# Tuning a minibinder against a plant glycoside hydrolase

The target is a glycoside hydrolase family 5 domain-containing protein from Mesangiospermae.

Target sequence: MVKGAETVHAANPDVLVILSGLNFDKDLSFIQKRQVNVTFKEKLVFEAHWYGFTDGEAWVNGNPNQVCGQVAGNFMRTSGFLVNQGWPLFISEFGVDLRGTNINDNRYLNCFLTVAAEHDLDWALWTLVGSYYFRQGVVGMEEFYGILNWDWSQVRNLTFLNRISSLQLPFRGNTL

Starting binder: MIRIIIRINAPLEEIAEEVRKHLRELARELFGEDAEEDFDEFLQEHVRNSQLIQPRRDRSSYFILLDIDVS

In silico complex, binder last:
């Protein structure tokens, strides 16, 4: 990965190189045992995914604040430490079932939003649309992680949109 | 497969209307003027992935990412 990144940068110095983690793009801890010595540090970005379902049963069984401390600690050991070392970290996937039927989702989401704000992380939400044609060979399979509803005409959950917009810096006009 | 990223300068609560506006234009650009009237049918059959991207530092805009199979 590092040697490949140096080759790409040497050929195209203005290109942003994104390095992915292990364990379904969740775990970057192998970087801690290697000094990342690149000549273009400001052009290198690490990425990681963070979904609540990858935290196992932690969200189901515990006090939400204690569980968040544990999950955030694990995130810091596997990916978030890169921010403390001065590396950019991008959360390239996160999301929840927007029907609100998964007991874990609110606990996970509160924790994710807090950690992302604390570390000033940029993110990409999976997913925008509420249905995908290719998943079942027809446009009829609903994707409940979708911001938009099945036919893409309406927002599925405005409360969720308001929550994720809190990660952005306020405009001057955003006062109570 | 092509990847298209569109910047949208509008309130996030209007995302459904903004997405629909940009999809109409995109269908015309990808599939010709006849696709503009039925743009949702044309694009819904071709979109394979999508994401909402919010830069933390710019609350006035967001991006949508679409992966589209144009074969």
């Amino acid at each position: 990965m590092v040697k490949g990144a140096e080759t790409v940068h040497a050929a195209n110095p203005d290109v942003l190189v994104i390095l992915s983690g292990l364990n379904f793009d969740k775990d970057l801890s192998f970087i801690q045992k290697r000094q990342v010595n690149v000549t273009f540090k400001e052009k290198l970005v690490f990425e990681a995914h963070w979904y609540g379902f990858t935290d196992g049963e932690a969200w189901v069984n515990g006090n939400p604040n204690q569980v968040c401390g544990q999950v955030a600690g694990n995130f810091m050991r596997t990916s978030g430490f890169l921010v403390n070392q001065g590396w950019p970290l991008f959360i390239s996937e996160f999301g929840v079932d927007l029907r609100g039927t998964n007991i874990n989702d609110n606990r996970y989401l509160n924790c994710f939003l807090t950690v992302a704000a604390e570390h000033d992380l940029d993110w990409a939400l999976w997913t925008l649309v509420g249905s995908y044609y290719f998943r079942q060979g027809v446009v009829g399979m609903e994707e409940f992680y979708g911001i938009l509803n099945w036919d893409w005409s309406q927002v599925r959950n405005l409360t969720f949109l308001n929550r994720i917009s809190s990660l952005q810096l306020p405009f001057r006009g955003n006062t109570l | 497969m092509i990847r298209i990223i569109i910047r949208i300068n509008a309130p996030l609560e209007e995302i459904a209307e903004e997405v629909r506006k940009h999809l109409r234009e995109l269908a015309r650009e990808l599939f010709g003027e006849d696709a503009e009237e039925d743009f949702d049918e044309f694009l819904q059959e071709h979109v394979r992935n999508s994401q909402l991207i919010q830069p933390r530092r710019d609350r006035s805009s967001y991006f949508i990412l679409l992966d589209i199979d144009v074969s």

All structures here are predicted, and the binding outcomes are computed from their interfaces rather than measured.

## Round 1

Do the binder substitutions L12Y, I15F, R59Y and L66I hold the target more firmly?

Result: No, far less firmly in the prediction, so the starting binder remains the working design. Y12 and F15 reach more of the surface around target L161, but the binder moves and Y59 loses target P170 and F171. No single substitution can be blamed.

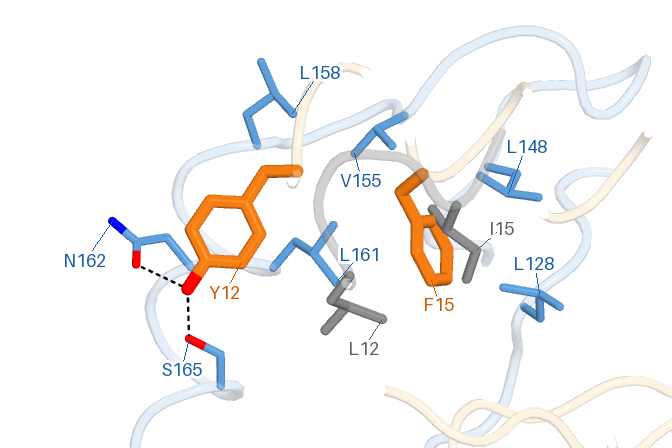
I15F and L12Y near target L128, L161 and N162, with old side chains gray, new ones orange and target residues blue. These views use one predicted model apiece and draw its polar contacts as dashes; a bond that most other predictions lack is treated as absent in the text.

## Round 2

Is S50N bad news for binding?

Result: Yes, predicted binding suffers badly, and we drop it. On the binder's second strand, S50 hydrogen-bonds with target T127, L128, V129 and Y132. Asparagine yields no reliable complex, perhaps because it is too large for this snug site.

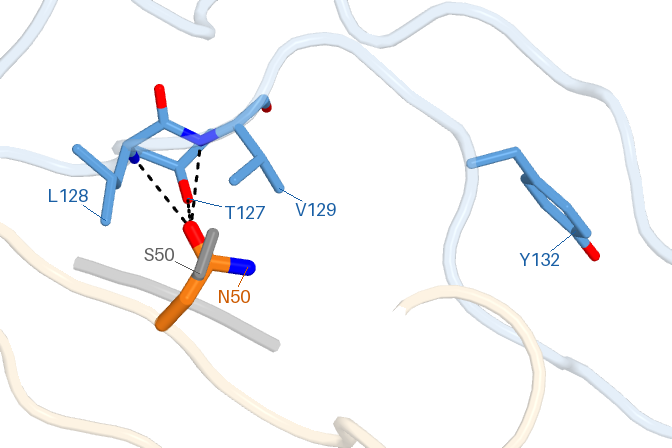
S50N beside target T127, L128, V129 and Y132.

## Round 3

What do E45R, S50A, Q54N and P55R do to affinity?

Result: They leave predicted affinity about the same, and are not kept. A50 loses serine's side-chain hydrogen bonds but retains backbone bonds to target T127 and L128, while R55 gains a salt bridge to target D122. Losses and gains may cancel.

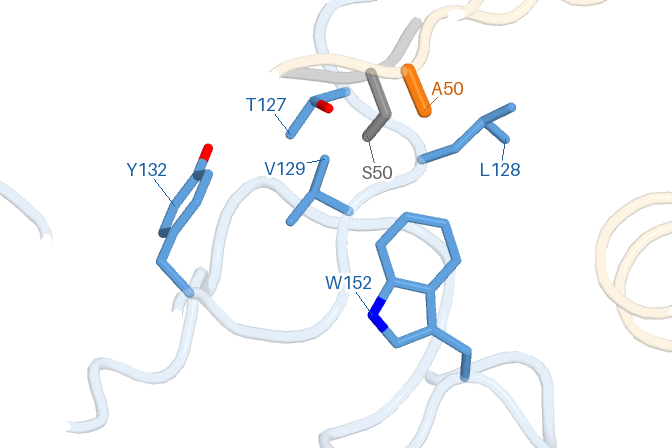
S50A near target T127, L128 and Y132.

## Round 4

Is the target bound more firmly with L52M, R56E, I64L and L66Y?

Result: No, less firmly in the model, so these go. M52 reaches target L161 and I164, but the binder's loop loses R56's salt bridge to target D120. Glutamate plausibly repels that acidic residue, though it isn't tested alone.

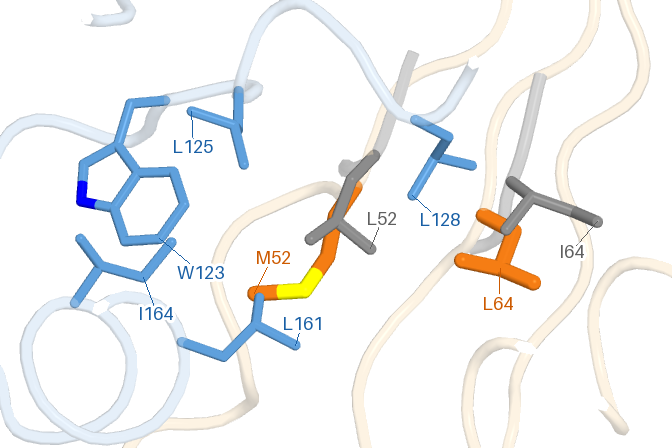
L52M and I64L near target W123, L125 and L128.

## Round 5

Do L52V, R56K, R59N and S61D spell trouble?

Result: Yes, expected binding falls sharply, and we discard them. No dependable arrangement emerges. The set shortens L52, which rests against target L125, and removes both loop arginines that contacted target D120 or F171; any of these could matter.

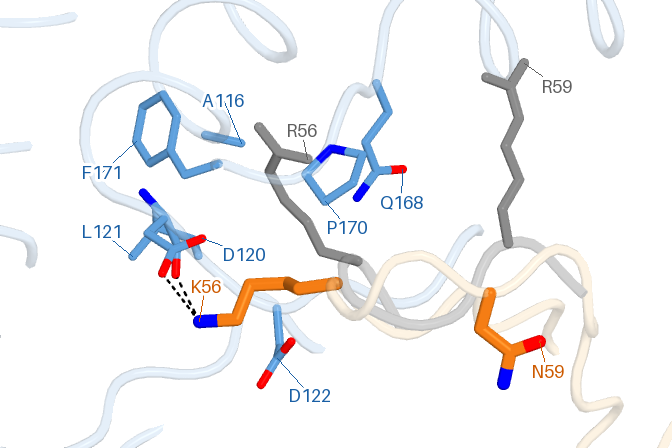
R56K and R59N near target D120, Q168 and F171.

## Round 6

How does affinity respond to L12E, R48T, N49M and D58E?

Result: Computed affinity drops steeply, so the working design stands. E12 hydrogen-bonds to target S165 but puts a charge beside oily target L161. M49 loses asparagine's hydrogen bond to target W126, and E58 the backbone bond to target Q168.

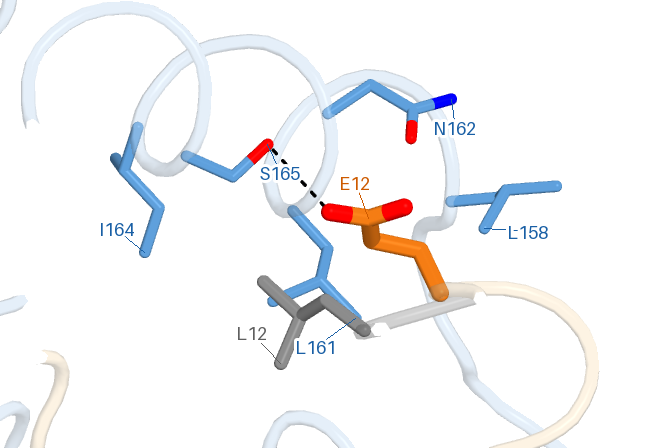
L12E beside target L161 and S165.

## Round 7

Do Q54G and P55L tighten the hold on the target?

Result: Yes, the predicted hold is firmer, and both enter the working design. At the end of the second strand, G54 trades glutamine's side-chain contacts for a backbone hydrogen bond with target W123, while L55 meets target D122. Losing a side chain and a rigid proline may help the strands pair.

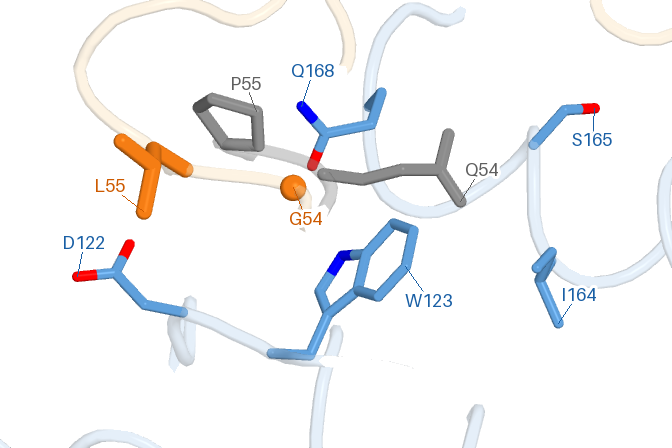
Q54G and P55L near target D122, W123 and Q168.

## Round 8

Is G54L bad for binding?

Result: Yes, modelled binding weakens, so glycine stays. Leucine keeps the backbone bond and adds contact with target W123, I164 and Q168, but binder L52 loses W123 and binder R59 loses its salt bridge to target D120. Bulk here may unsettle the neighbors.

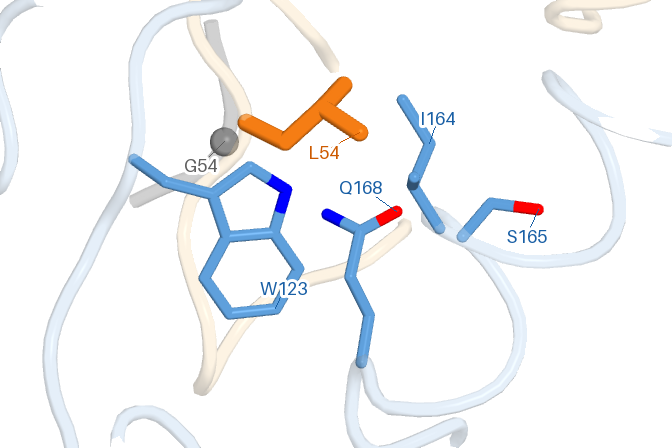
G54L against target W123, I164 and Q168.

## Round 9

What happens to affinity with A16S and E45M?

Result: Predicted affinity hardly moves, and neither is adopted. In the first helix, S16 swaps contact with target Q154 for a hydrogen bond to target S153's backbone. M45 lies against target Y133, as glutamate did.

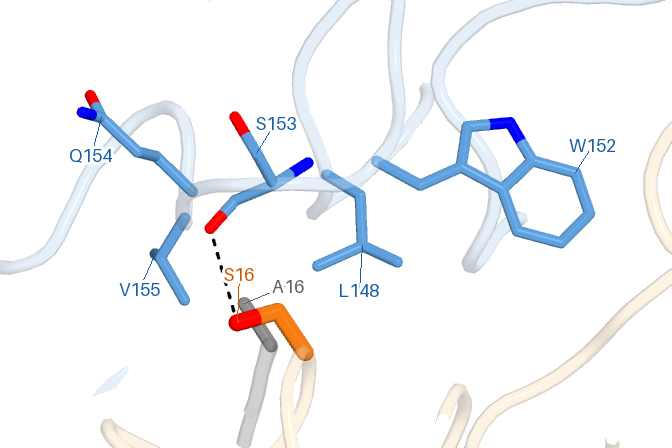
A16S near target S153 and Q154.

## Round 10

Do V19L, Q51V, L52W and I53N give a firmer grip?

Result: No, the predicted grip is far weaker, and we reject them. No trustworthy complex forms. The old residues at 51–53 lined target W123–W126, so bulky W52 or the loss of Q51's hydrogen bond to target S92 might disrupt that fit.

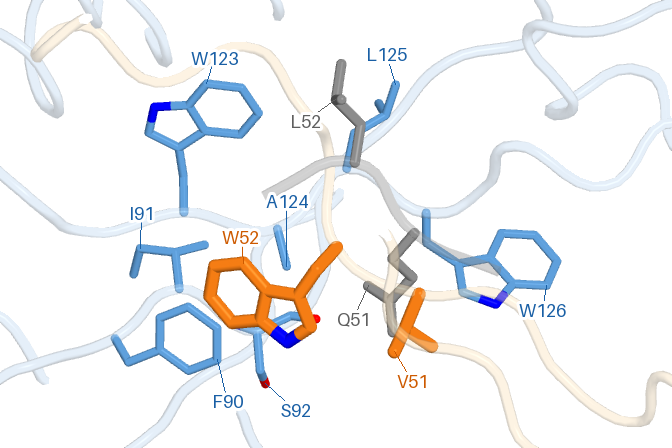
L52W and Q51V, overlaid on the earlier pose, near target S92, W123 and L125.

## Round 11

Does E13I hurt binding?

Result: No, computed binding rises, and I13 joins the working design. Both side chains only graze the target, so direct contacts explain little. Removing a charge near the target's nonpolar L158 and L161 may help.

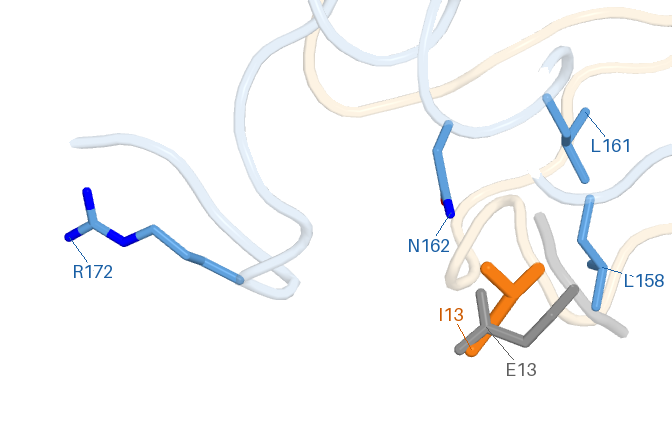
E13I near target L158 and L161.

## Round 12

What does A16M do to affinity?

Result: It reduces predicted affinity, so alanine stays. Methionine adds contact with target L148 and S153, but nearby binder R20 loses its bond to target D151's backbone and its packing against target W152. This spot seems to suit small residues.

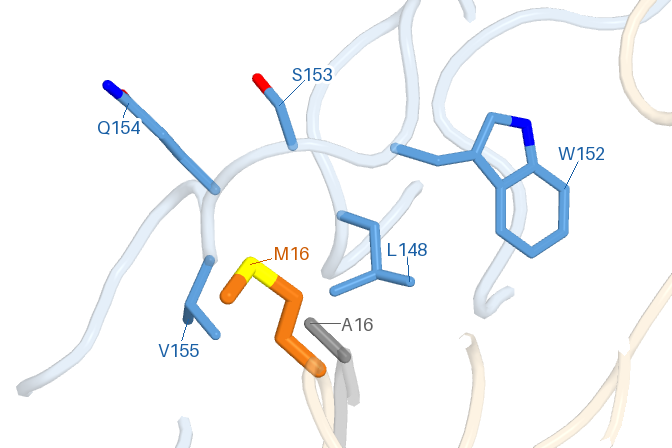
A16M near target L148, S153 and Q154.

## Round 13

Is the target held more tightly with I15K and Q51L?

Result: No, much more loosely in the model, and both are dropped. The binder repositions, leaving neither residue in consistent contact. Lysine brings charge toward a hydrophobic patch, and leucine cannot make glutamine's bond to target S92's backbone; either could be responsible.

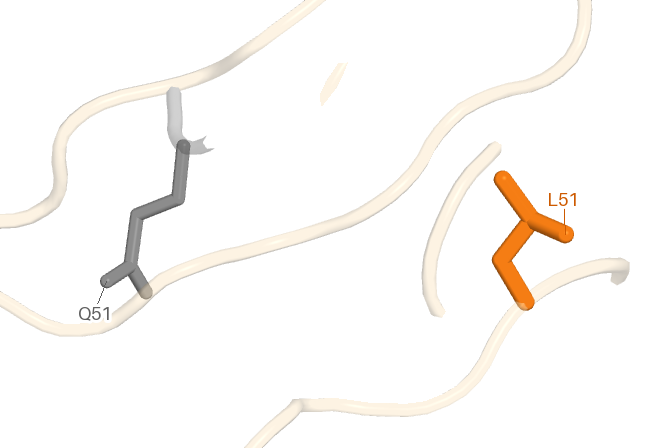
Q51L, with the old binder overlaid on the new pose and no target residue close enough to draw.

## Round 14

Are A16S and Y62G bad news?

Result: Yes, predicted binding suffers severely, with no credible complex, so we keep neither. S16 was tolerated in round 9, which casts suspicion on Y62G. The tyrosine only brushes target Q168 here, but might support the binder's loop.

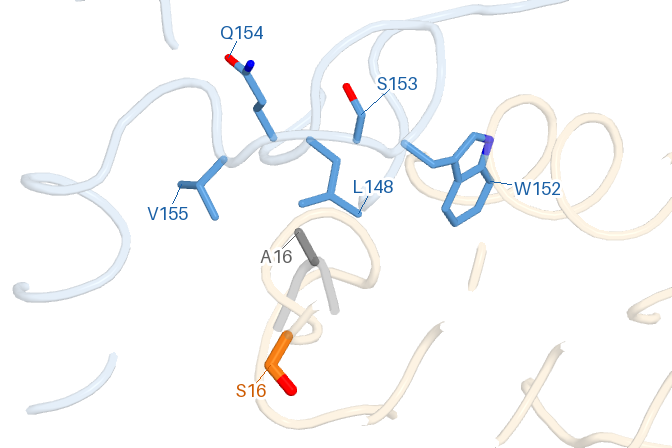
A16S, overlaid on the earlier pose, near target S153 and Q154.

## Round 15

How does R59D affect affinity?

Result: Expected affinity falls, so arginine stays. R59 forms a salt bridge with target D120 and hydrogen bonds with target L121, Q168 and L169. Shorter, negative aspartate loses these, and binder R56 taking over the salt bridge apparently doesn't compensate.

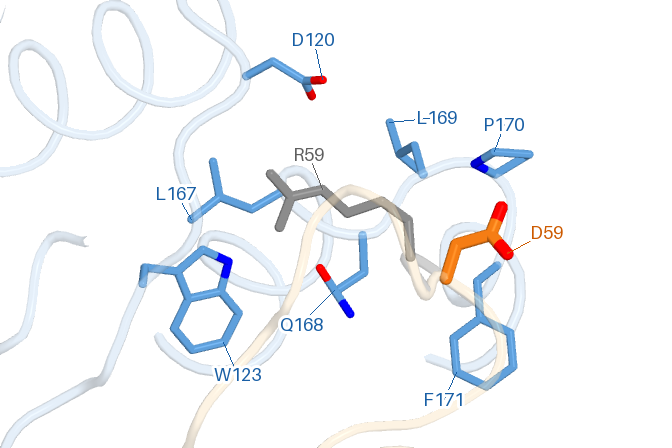
R59D near target D120, Q168 and L169.

## Round 16

Do R59G and I64A secure the target more firmly?

Result: No, less firmly by prediction, and we set them aside. G59 gives up arginine's polar network, A64 hardly reaches target L128, and the binder slides. That fits round 15, though both substitutions may contribute.

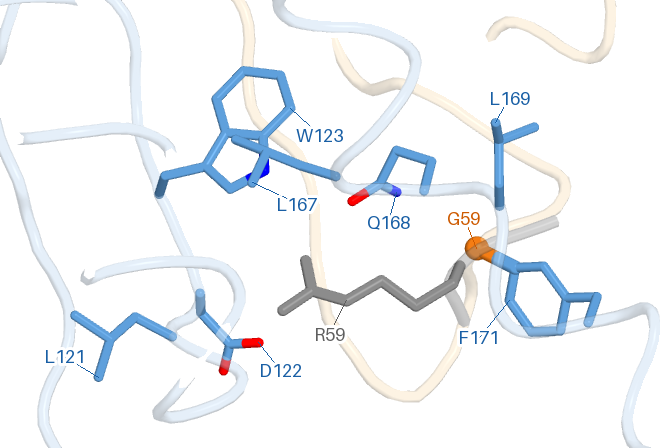
R59G near target Q168 and L169.

## Round 17

Is binding harmed by I4R, A10S, E45Q and S60R?

Result: No, modelled binding improves, and all four enter the working design. Q45 settles against target Y133, and R60 reaches target L169 and R172, while R4 and S10 make little or no contact. The binder also repositions, so the credit cannot be assigned.

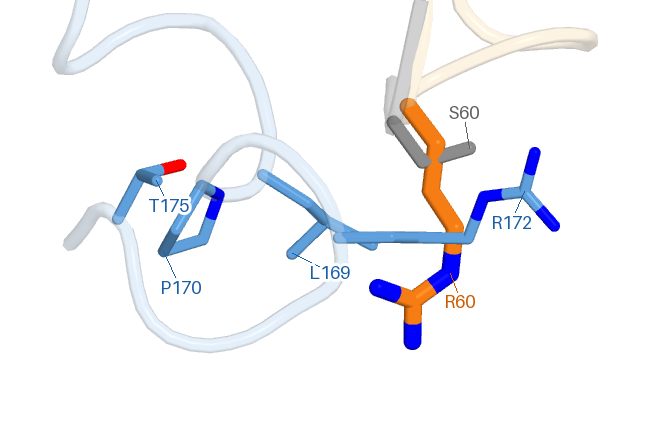
S60R near target L169 and R172.

## Round 18

What does R60Q do to affinity?

Result: Predicted affinity is essentially unchanged, and R60 stays. Glutamine loses target R172 and only skims L169, suggesting that arginine's contacts there are dispensable.

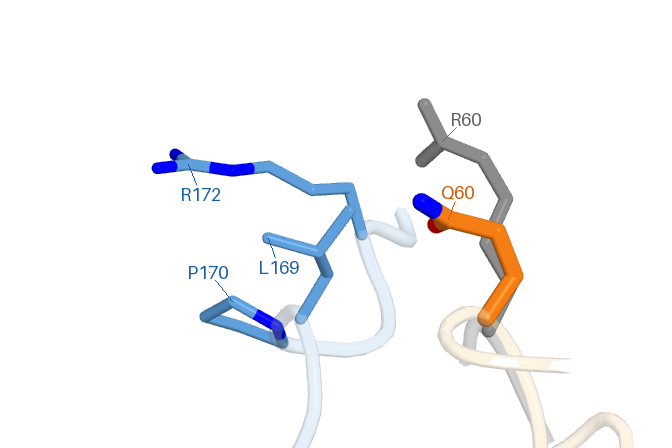
R60Q near target L169, P170 and R172.

## What this target wants

The best design comes from round 17 and is predicted to bind far better than the start, through a confidently modelled interface. It carries I4R, A10S, E13I, E45Q, Q54G, P55L and S60R.

Final binder: MIRRIIRINSPLIEIAEEVRKHLRELARELFGEDAEEDFDEFLQQHVRNSQLIGLRRDRRSYFILLDIDVS

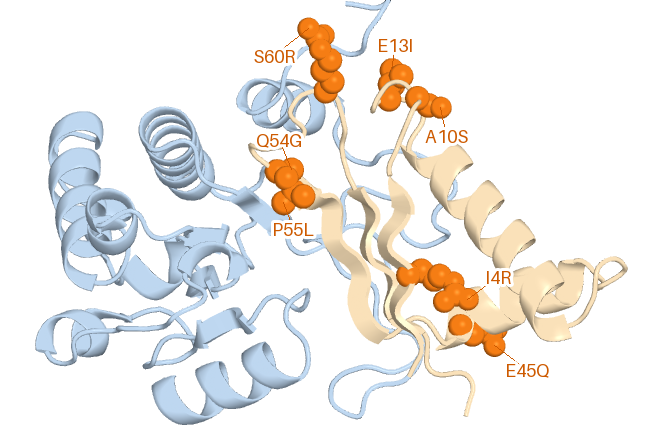
The final complex, with the target pale blue, the binder pale orange and changed side chains as orange spheres.

The predictions favor a binder strand at 49–54 running along target W123–L128. It works best with a small residue at 50, retains polar N49 and Q51 and nonpolar L52 and I53, and ends in glycine at 54, followed by leucine.

Beyond the strand, they favor arginine at 59 facing target D120, with R56 and Y62 retained on less direct evidence. Elsewhere, they favor nonpolar residues at 12 and 13 near target L161 and L158, a small side chain at 16, and hydrophobic V19, L23 and V47 around target W152. Positions 45 and 60 look tolerant.

Avoid added bulk at 16, 50 and 54, and acidic residues near target D120: in these models, extra contacts alone do not ensure tighter binding.